Fitting a minibinder to L-rhamnose mutarotase

The surface we are looking at is a mostly helical patch on L-rhamnose mutarotase, where aromatic and aliphatic side chains lie among charged ones. A 77-residue minibinder covered it, making most of its contacts through beta strands.

Here is the target sequence: MTNPMNPEHPTKQRVCFLLQVKPDRLHEYRRRHAAVWPDMIAALQRTGWHNYSLFLTPSGQLIGYLETNDFQLAQTRMRYEPINALWQSEMKDFFVQTTSKDPDQLMSPLDEVFHID

And here is the starting binder: RKKYKLVKTELTATATNEKGETKEATTTYPYYVPEDGDEDDDEEINLIEDPDGNPKVVIIKGDKSRSVTLEEFEAMQ

This is the structural model for those sequences.
């Protein structure tokens, strides 16, 4: 079995973040994510967003989880993907917002308080 | 000291939604290149905004990154 202490398998970051979707937009938000654009999926993959999941509570809390080698690197390279500019423009109005920032600029990592492999 | 200049490039993306409608966006990407033209293939130096809207410079070397404020980066030159 894979040994996580093996130096040939560098430790990946586990990232979890929380955003808030407008409660009256939840159905459309789910519909859009049932058919995420193939070019957007490809951009996620080539920029290092691995094992990426989004979870949505009934009140609109959006919980994101991913694994990556370097989250700042992944975010920076995604900002240089032109398909992401289109995607963020499409997603912006779904979120409760008081700023002009895109949703992917608000992904502040939560503290990990427990883990088991 | 190695000096860098800010350059900009434009990239265009298209997407087709489920209704068959095609949308297009062009985005400008600022980044730094060496003034002497001696580029390191393994290095990217990008100017972005942090979550608070402040400019920062992300220096990428291979599969790792670090960041400095724009002010710190300019002081290094």
């Amino acid at each position: 079995m894979t040994n996580p202490m093996n130096p040939e398998h560098p430790t990946k970051q586990r990232v979890c973040f929380l955003l808030q979707v407008k409660p009256d937009r939840l159905h459309e938000y789910r519909r859009r994510h049932a058919a995420v654009w193939p070019d957007m999926i490809a951009a996620l993959q080539r920029t290092g967003w691995h094992n990426y999941s989004l979870f949505l509570t009934p009140s609109g809390q959006l919980i994101g989880y991913l694994e990556t080698n370097d989250f700042q690197l992944a975010q920076t390279r995604m900002r240089y993907e032109p398909i992401n500019a289109l995607w963020q423009s499409e997603m912006k109005d779904f979120f409760v917002q008081t700023t002009s920032k895109d949703p992917d600029q608000l992904m502040s990592p939560l503290d990990e308080v427990f883990h088991i492999d | 000291r190695k000096k860098y200049k800010l350059v900009k490039t434009e990239l265009t993306a298209t997407a087709t939604n489920e209704k068959g409608e095609t949308k297009e966006a062009t985005t400008t990407y600022p980044y730094y290149v060496p003034e002497d033209g001696d580029e390191d293939d393994d290095e990217e130096i990008n100017l972005i905004e942090d979550p608070d809207g402040n400019p920062k410079v992300v220096i990428i070397k291979g599969d790792k990154s670090r960041s400095v404020t724009l002010e710190e980066f300019e002081a290094m030159q």

All the structures and outcomes you will meet were computed, so they reflect how good an interface was predicted to be, with no experiment behind them. A script made each variant by mutating the best design so far, which I will call the parent sequence. Mutations were always in the binder.

We begin with A13V and K56Q. Binder Ala13, on the first strand, rested against target Pro82 and Ile83, while binder Lys56 grazed target Gln72. The variant underperformed the starting design in silico. It had no reliable binding pose, so I can only suggest that branched valine was too bulky for a spot that accommodated a methyl group.

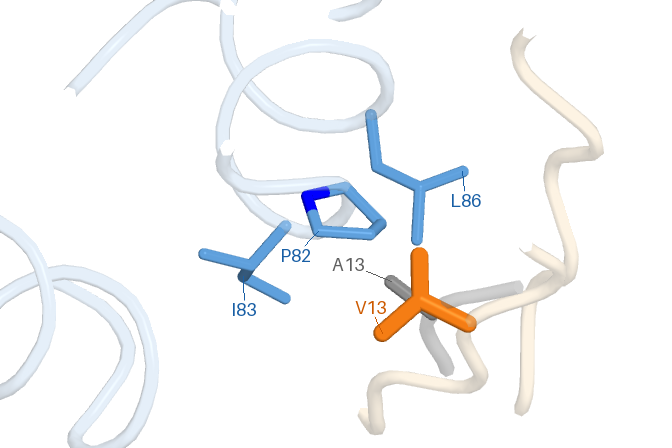
A13V beside target Pro82, Ile83 and Leu86, with the old side chain in gray, the new one in orange and the target's residues in blue. Here and below, any dashes link polar atoms that lie close in one sampled model; the discussion ignores those that don't recur across predictions.

A13L and K56E altered the same two contacts, this time with leucine and glutamate. Predicted affinity was lower, and the binder's placement was again uncertain. Crowding at position 13 would fit both results, but so would the loss of the lysine.

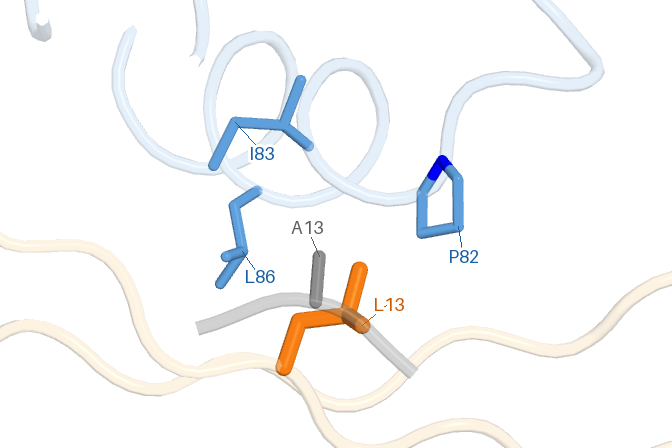
A13L beside target Pro82, Ile83 and Leu86.

Next came A15E, L47D and R66Y. Binder Ala15 lay against target Trp37 and Leu86, Leu47 brushed target Tyr80, and Arg66 had no steady partner. This variant scored below the parent sequence. No convincing complex emerged, perhaps because carboxylates are costly to strip of water beside nonpolar side chains.

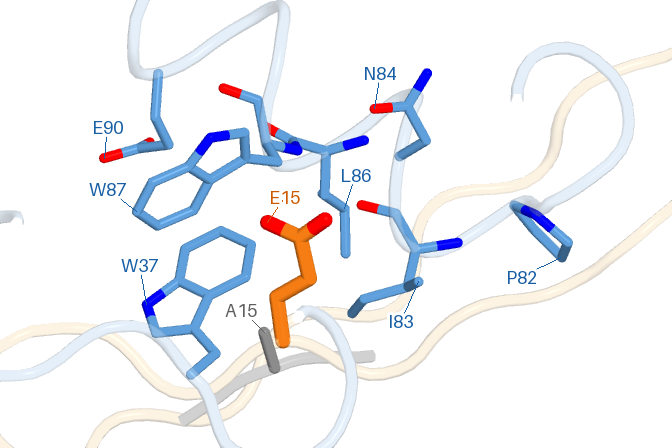
A15E, overlaid on the parent's pose, near target Trp37, Ile83 and Leu86.

Now consider T12F, E18A and Y29R. In the binder, Thr12 skimmed target Pro82, the loop residue Glu18 formed a salt bridge with target Arg31, and Tyr29 on the second strand leaned on target Arg79 and Tyr80. Predicted affinity was far higher, and this became the parent sequence.

Locally, little explained it. The new Arg29 lay against target Tyr80, Phe12 still only skimmed the proline, and Ala18 gave up the salt bridge. Elsewhere, though, binder Glu49 paired with target Lys101, Ile60 reached target Arg77, and Lys64 hydrogen-bonded to the backbone of target Asn69. The strands may have seated better overall, but no single mutation can take the credit.

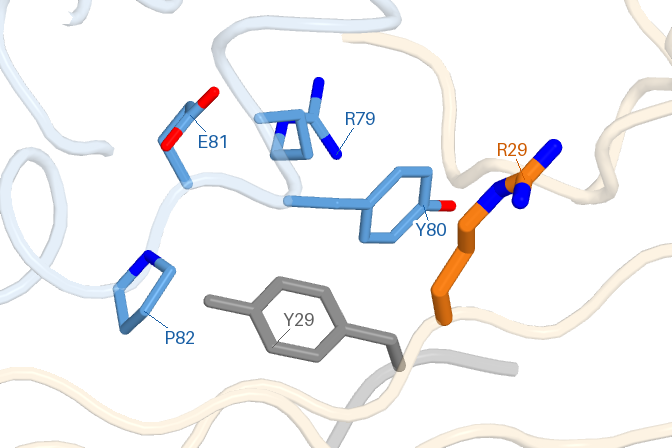
Y29R with target Arg79, Tyr80, Glu81 and Pro82.

F12G, E44S and K64H changed that phenylalanine, the lysine bonded to target Asn69, and binder Glu44, which formed a salt bridge with target Arg77. The result was expected to be a much weaker binder. Both polar links disappeared, as did the packing of binder Ile60 against the arginine. Serine and histidine probably lacked the reach and charge of the residues they replaced.

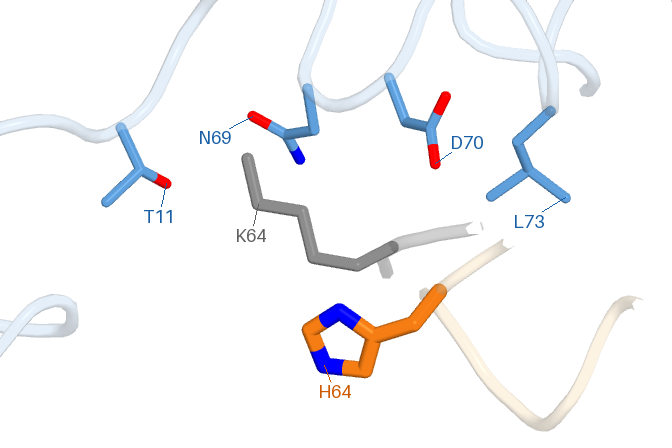
K64H near target Asn69, Asp70 and Leu73.

With A25P and D50P, prolines replaced a binder alanine resting on target Leu86 and an aspartate in light contact with target Lys101. The pair was predicted to be very harmful, and it left no trustworthy pose. Both sites were in strands, where proline's constrained backbone and missing amide hydrogen may have disrupted pairing.

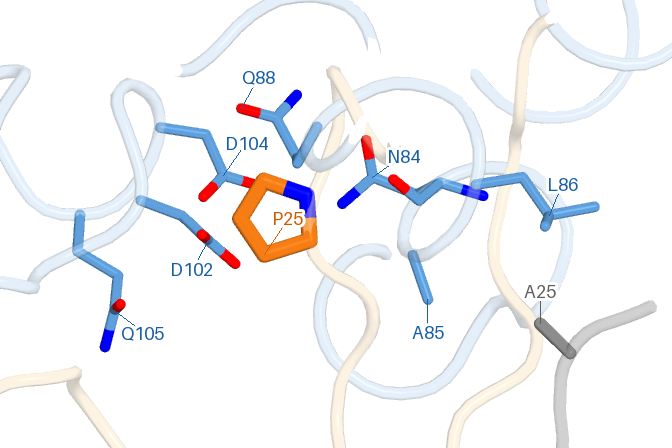
A25P, overlaid on the parent's pose, near target Ala85, Leu86 and Gln105.

Another variant combined A15Y, N46Y and V58E. Binder Ala15 touched target Trp37, Asn46 touched target Thr76, and Val58 sat against target Gln72 and Thr76. It scored far below the parent sequence and could not be placed with confidence. Bulk or charge beside the threonine might have been responsible, but the three mutations could not be separated.

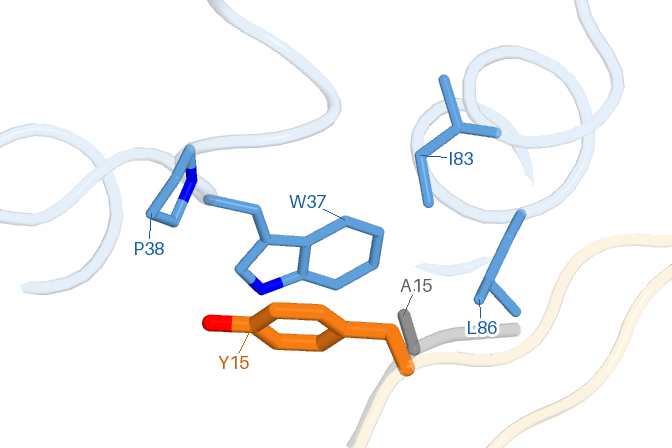
A15Y with target Trp37, Pro38, Ile83 and Leu86.

What about T14F and G53W? Binder Thr14 made glancing contact with target Asp39, Ile83 and Leu86, as Gly53 did with target Lys101. The variant underperformed by a wide margin in silico. With its position unresolved, one possibility is that tryptophan could not fit where glycine had needed no room.

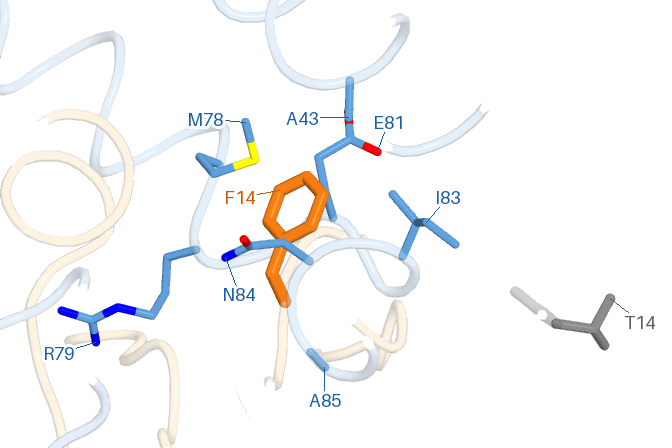
T14F, overlaid on the parent's pose, near target Glu81, Ile83 and Asn84.

Then came L47F, I48Y and S65A. Binder Leu47 and Ile48 lightly touched target Tyr80 and Thr76, respectively. Ser65, on the binder's fifth strand, hydrogen-bonded to target Asp70 and Gln72 and nestled against target Leu73. Predicted affinity was lower. Although the new Tyr48 packed against target Tyr80, Ala65 kept none of the serine's hydrogen bonds, and links to target Thr76 and Lys101 went too. The missing hydroxyl was a plausible cause.

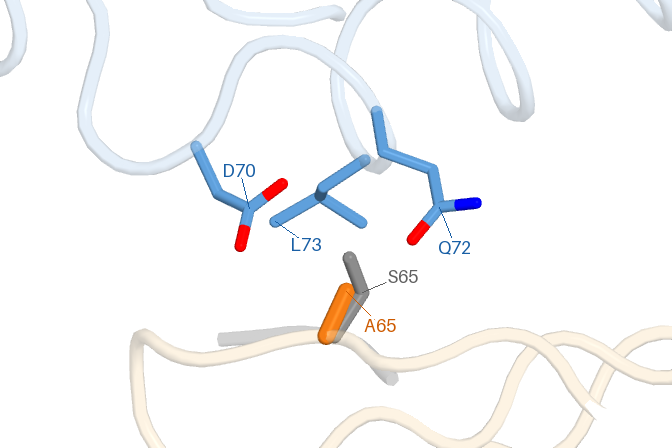
S65A with target Asp70, Gln72 and Leu73.

N17D and S65M changed the same serine along with binder Asn17, which lay at the edge of target Glu90. This variant was expected to be a weaker binder than its parent. The pose shifted, with Met65 lying against target Asp70 and Leu73 but making no hydrogen bonds to them. Binder Asp17 also put a negative charge near the target glutamate, so repulsion may have added to the cost.

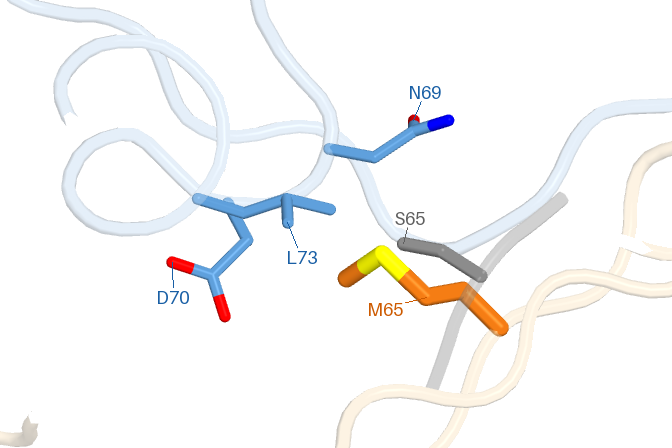
S65M near target Asn69, Asp70 and Leu73, with the parent overlaid on the variant's pose.

D63L and S67L flanked that serine. The binder's loop residue Asp63 grazed target Asn69, Asp70 and Leu73, and its Ser67 grazed target Gln72. The variant scored below the parent sequence. Leu63 instead brushed target Pro7 and Pro10, Leu67 found no lasting partner, and binder Lys56 and Glu49 lost their polar links. Leucines may have been a poor match for this largely polar end of the site.

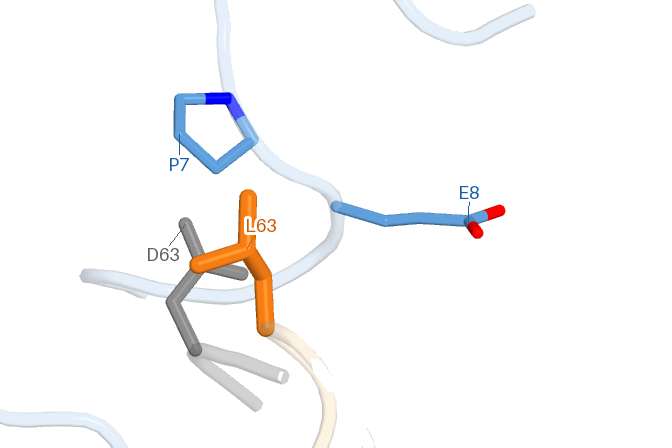
D63L near target Pro7 and Glu8, with the parent overlaid on the variant's pose.

Take T16Y, T28M and G62L. Binder Thr16 was just within reach of target Trp37, Thr28 made no consistent contact, and Gly62 skirted target Leu73 and Arg77. Predicted affinity was much lower. There was no dependable pose to explain why, though the binder's loop may have needed glycine's flexibility.

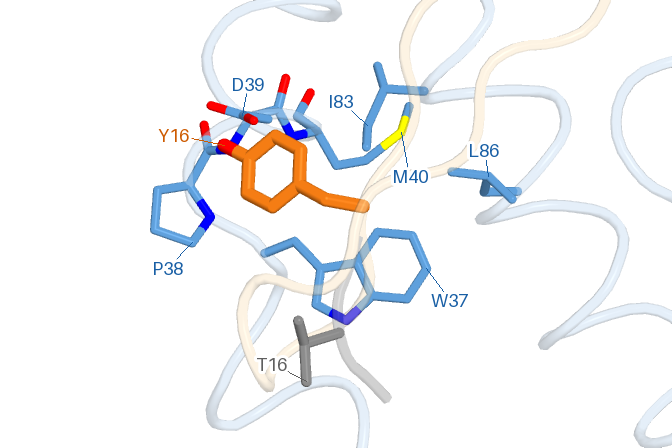
T16Y, overlaid on the parent's pose, near target Trp37, Pro38 and Asp39.

In the variant with F12K, A25L and S67I, the old alanine had rested on target Leu86, while the phenylalanine and serine had only brushed target Pro82 and Gln72. Together the mutations were predicted to be strongly harmful. Binder Leu25 covered target Ala85 as well as Leu86, yet links to target Gln72, Arg77 and Lys101 were lost. Extra packing in one place may have unsettled the fit in others.

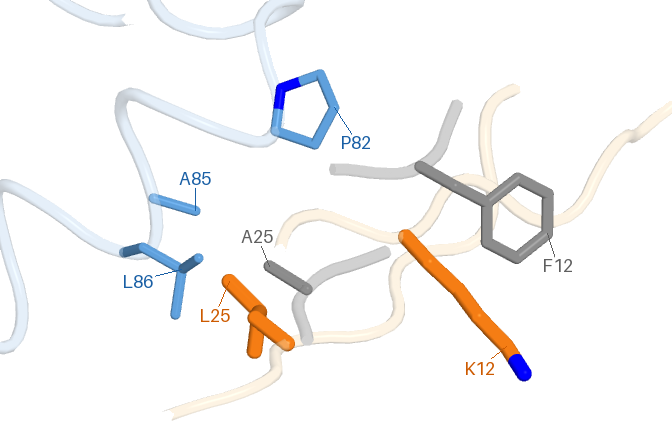
A25L and F12K with target Pro82, Ala85 and Leu86.

L11I, E49M and K64L followed. Binder Leu11 spanned target Tyr80 and Pro82, Glu49 paired with target Lys101, and Lys64 bonded to target Asn69. This combination underperformed in silico. Ile11 kept only the proline contact, Met49 traded the salt bridge for a backbone hydrogen bond to target Arg79, and Leu64 lost the lysine's bond. These losses presumably outweighed the gain.

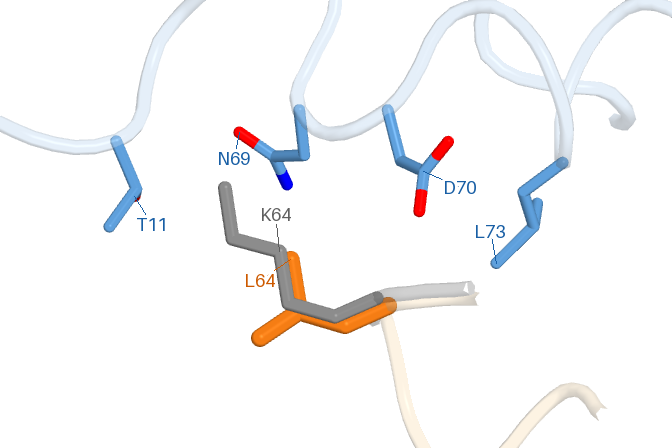
K64L near target Asn69, Asp70 and Leu73.

A13G and E44R returned to the binder alanine against target Pro82 and Ile83 and the glutamate paired with target Arg77. The variant scored far below its parent, with no well-defined complex. Glycine removed a packing methyl group, and arginine would have faced a like charge, so either could have contributed.

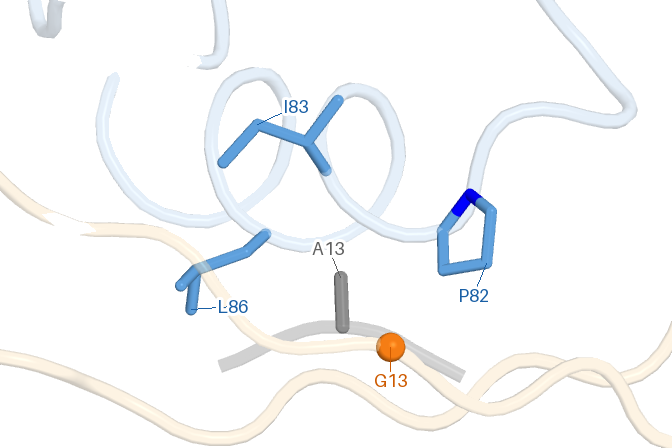
A13G beside target Pro82, Ile83 and Leu86.

A15Y then reappeared, accompanied by D36N. Binder Ala15 touched target Trp37, while Asp36 sat in a binder loop with no steady target contact. The variant outperformed the parent sequence in silico and replaced it. Tyr15 both packed against the tryptophan and hydrogen-bonded to it, as a ring bearing a hydroxyl can, while Asn36 stayed unengaged. Binder Lys23 gained a salt bridge to target Glu90, and Glu49 lost its bridge to target Lys101. The tyrosine was the likelier contributor, which suggests that its earlier companions, N46Y and V58E, had been the trouble.

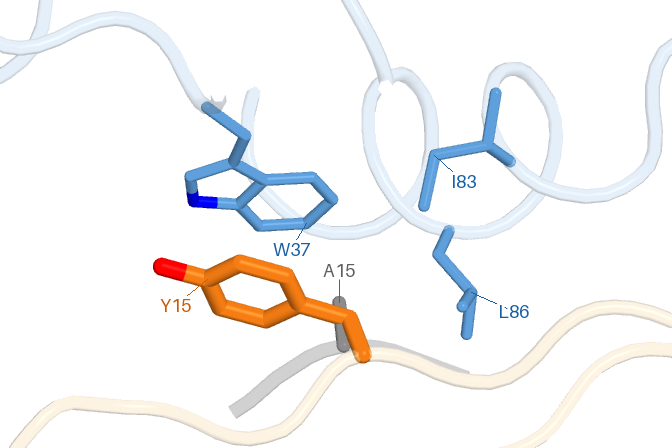
A15Y with target Trp37, Ile83 and Leu86.

On this background came L11K, R29K and E44Q. Binder Leu11 and Arg29 both lay against target Tyr80, the leucine also touching target Pro82, and Glu44 still paired with target Arg77. A far weaker binder was expected, and no credible pose was found. Placing a charge on nonpolar rings while neutralizing half of a salt bridge could account for that.

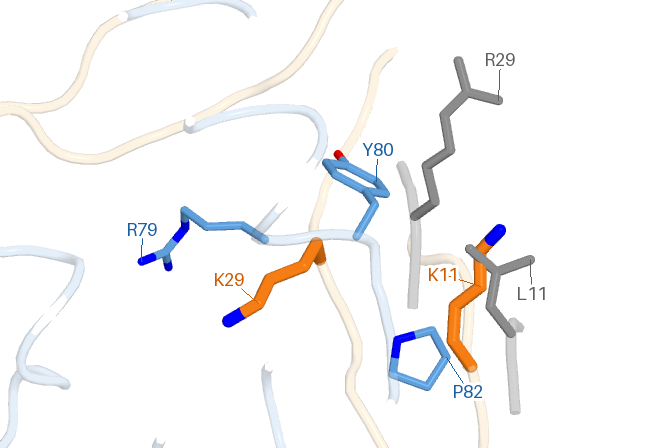
L11K and R29K with target Arg79, Tyr80 and Pro82.

S65L and R66N replaced the binder serine bonded to target Asp70 and Gln72, along with an arginine that grazed the same glutamine. Predicted affinity was far lower. Leu65 made only faint contact, and the binder shifted, its Leu11 and Asn46 losing their packing against target Tyr80. As with alanine and methionine, removing the hydroxyl may have released an anchor.

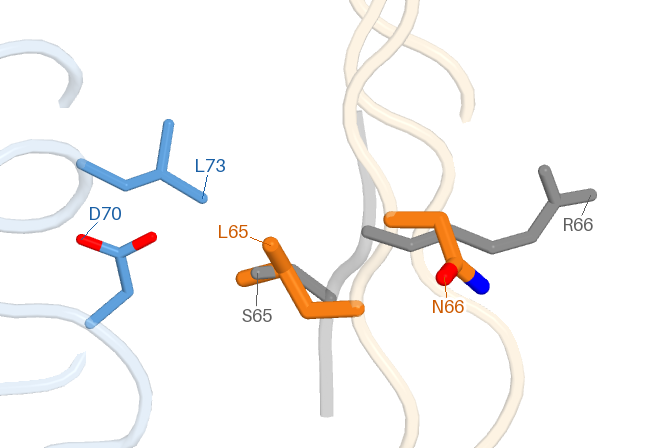
S65L and R66N near target Asp70 and Leu73, with the parent overlaid on the variant's pose.

Now take A18E and T27I. Binder Ala18 had no regular partner, and Thr27, on the second strand, lay against target Tyr80 and Pro82. This variant scored above the parent sequence and was kept. The restored Glu18 recovered its salt bridge with target Arg31, while Ile27 spread across target Tyr80, Glu81 and Pro82. Charge pairing and a larger nonpolar side chain suited to a strand may both have helped.

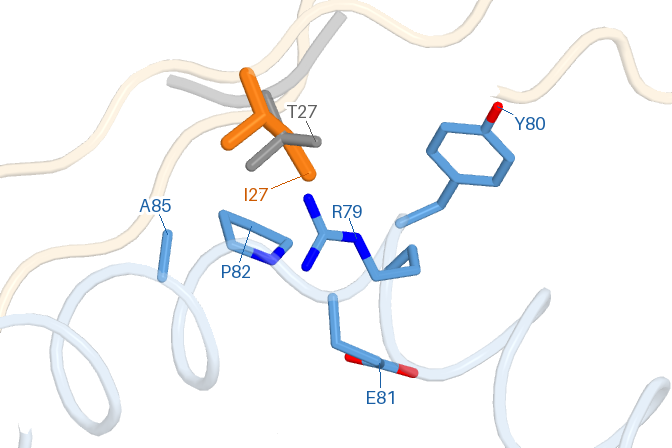
T27I with target Tyr80, Glu81 and Pro82.

That variant was the best overall, with a predicted affinity far above the starting design's and a confidently modelled interface. It carried T12F, A15Y, T27I, Y29R and D36N, with position 18 back to glutamate.

Here is its sequence: RKKYKLVKTELFATYTNEKGETKEATITRPYYVPENGDEDDDEEINLIEDPDGNPKVVIIKGDKSRSVTLEEFEAMQ

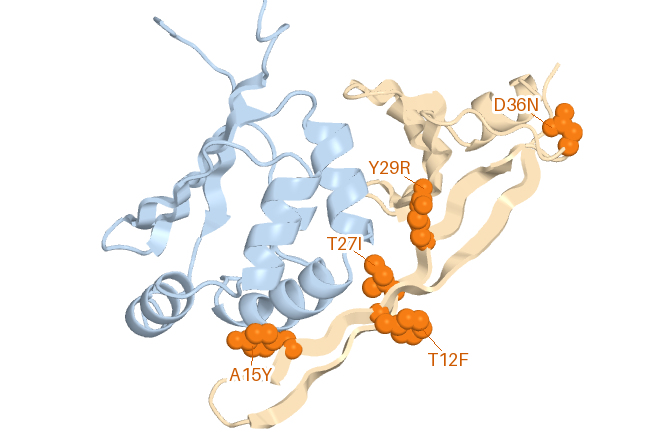
The final complex, with the target in pale blue, the binder in pale orange and the side chains that differ from the start as orange spheres.

So what did this target want? Mutations always came in groups, so these lessons are inferences. The predictions favored covering target Tyr80 and Pro82 with nonpolar binder residues, Leu11 and Ile27, supported by Arg29 against the tyrosine and a small Ala13 against the proline. They also favored binder Tyr15 at target Trp37, Ala25 at target Leu86, and Asn46, Val58 and Ile60 around target Thr76.

Around that packing, they favored matched polar groups: binder Glu18 opposite target Arg31, Glu44 opposite target Arg77, Lys23 opposite target Glu90, Lys64 at the backbone of target Asn69, and the small hydroxyl of Ser65 at target Asp70 and Gln72. They disfavored variants that put prolines in strands, resized binder Ala13, placed charges at the binder's packing positions 11, 15 or 58, or gave up its acid at 44 or its serine at 65.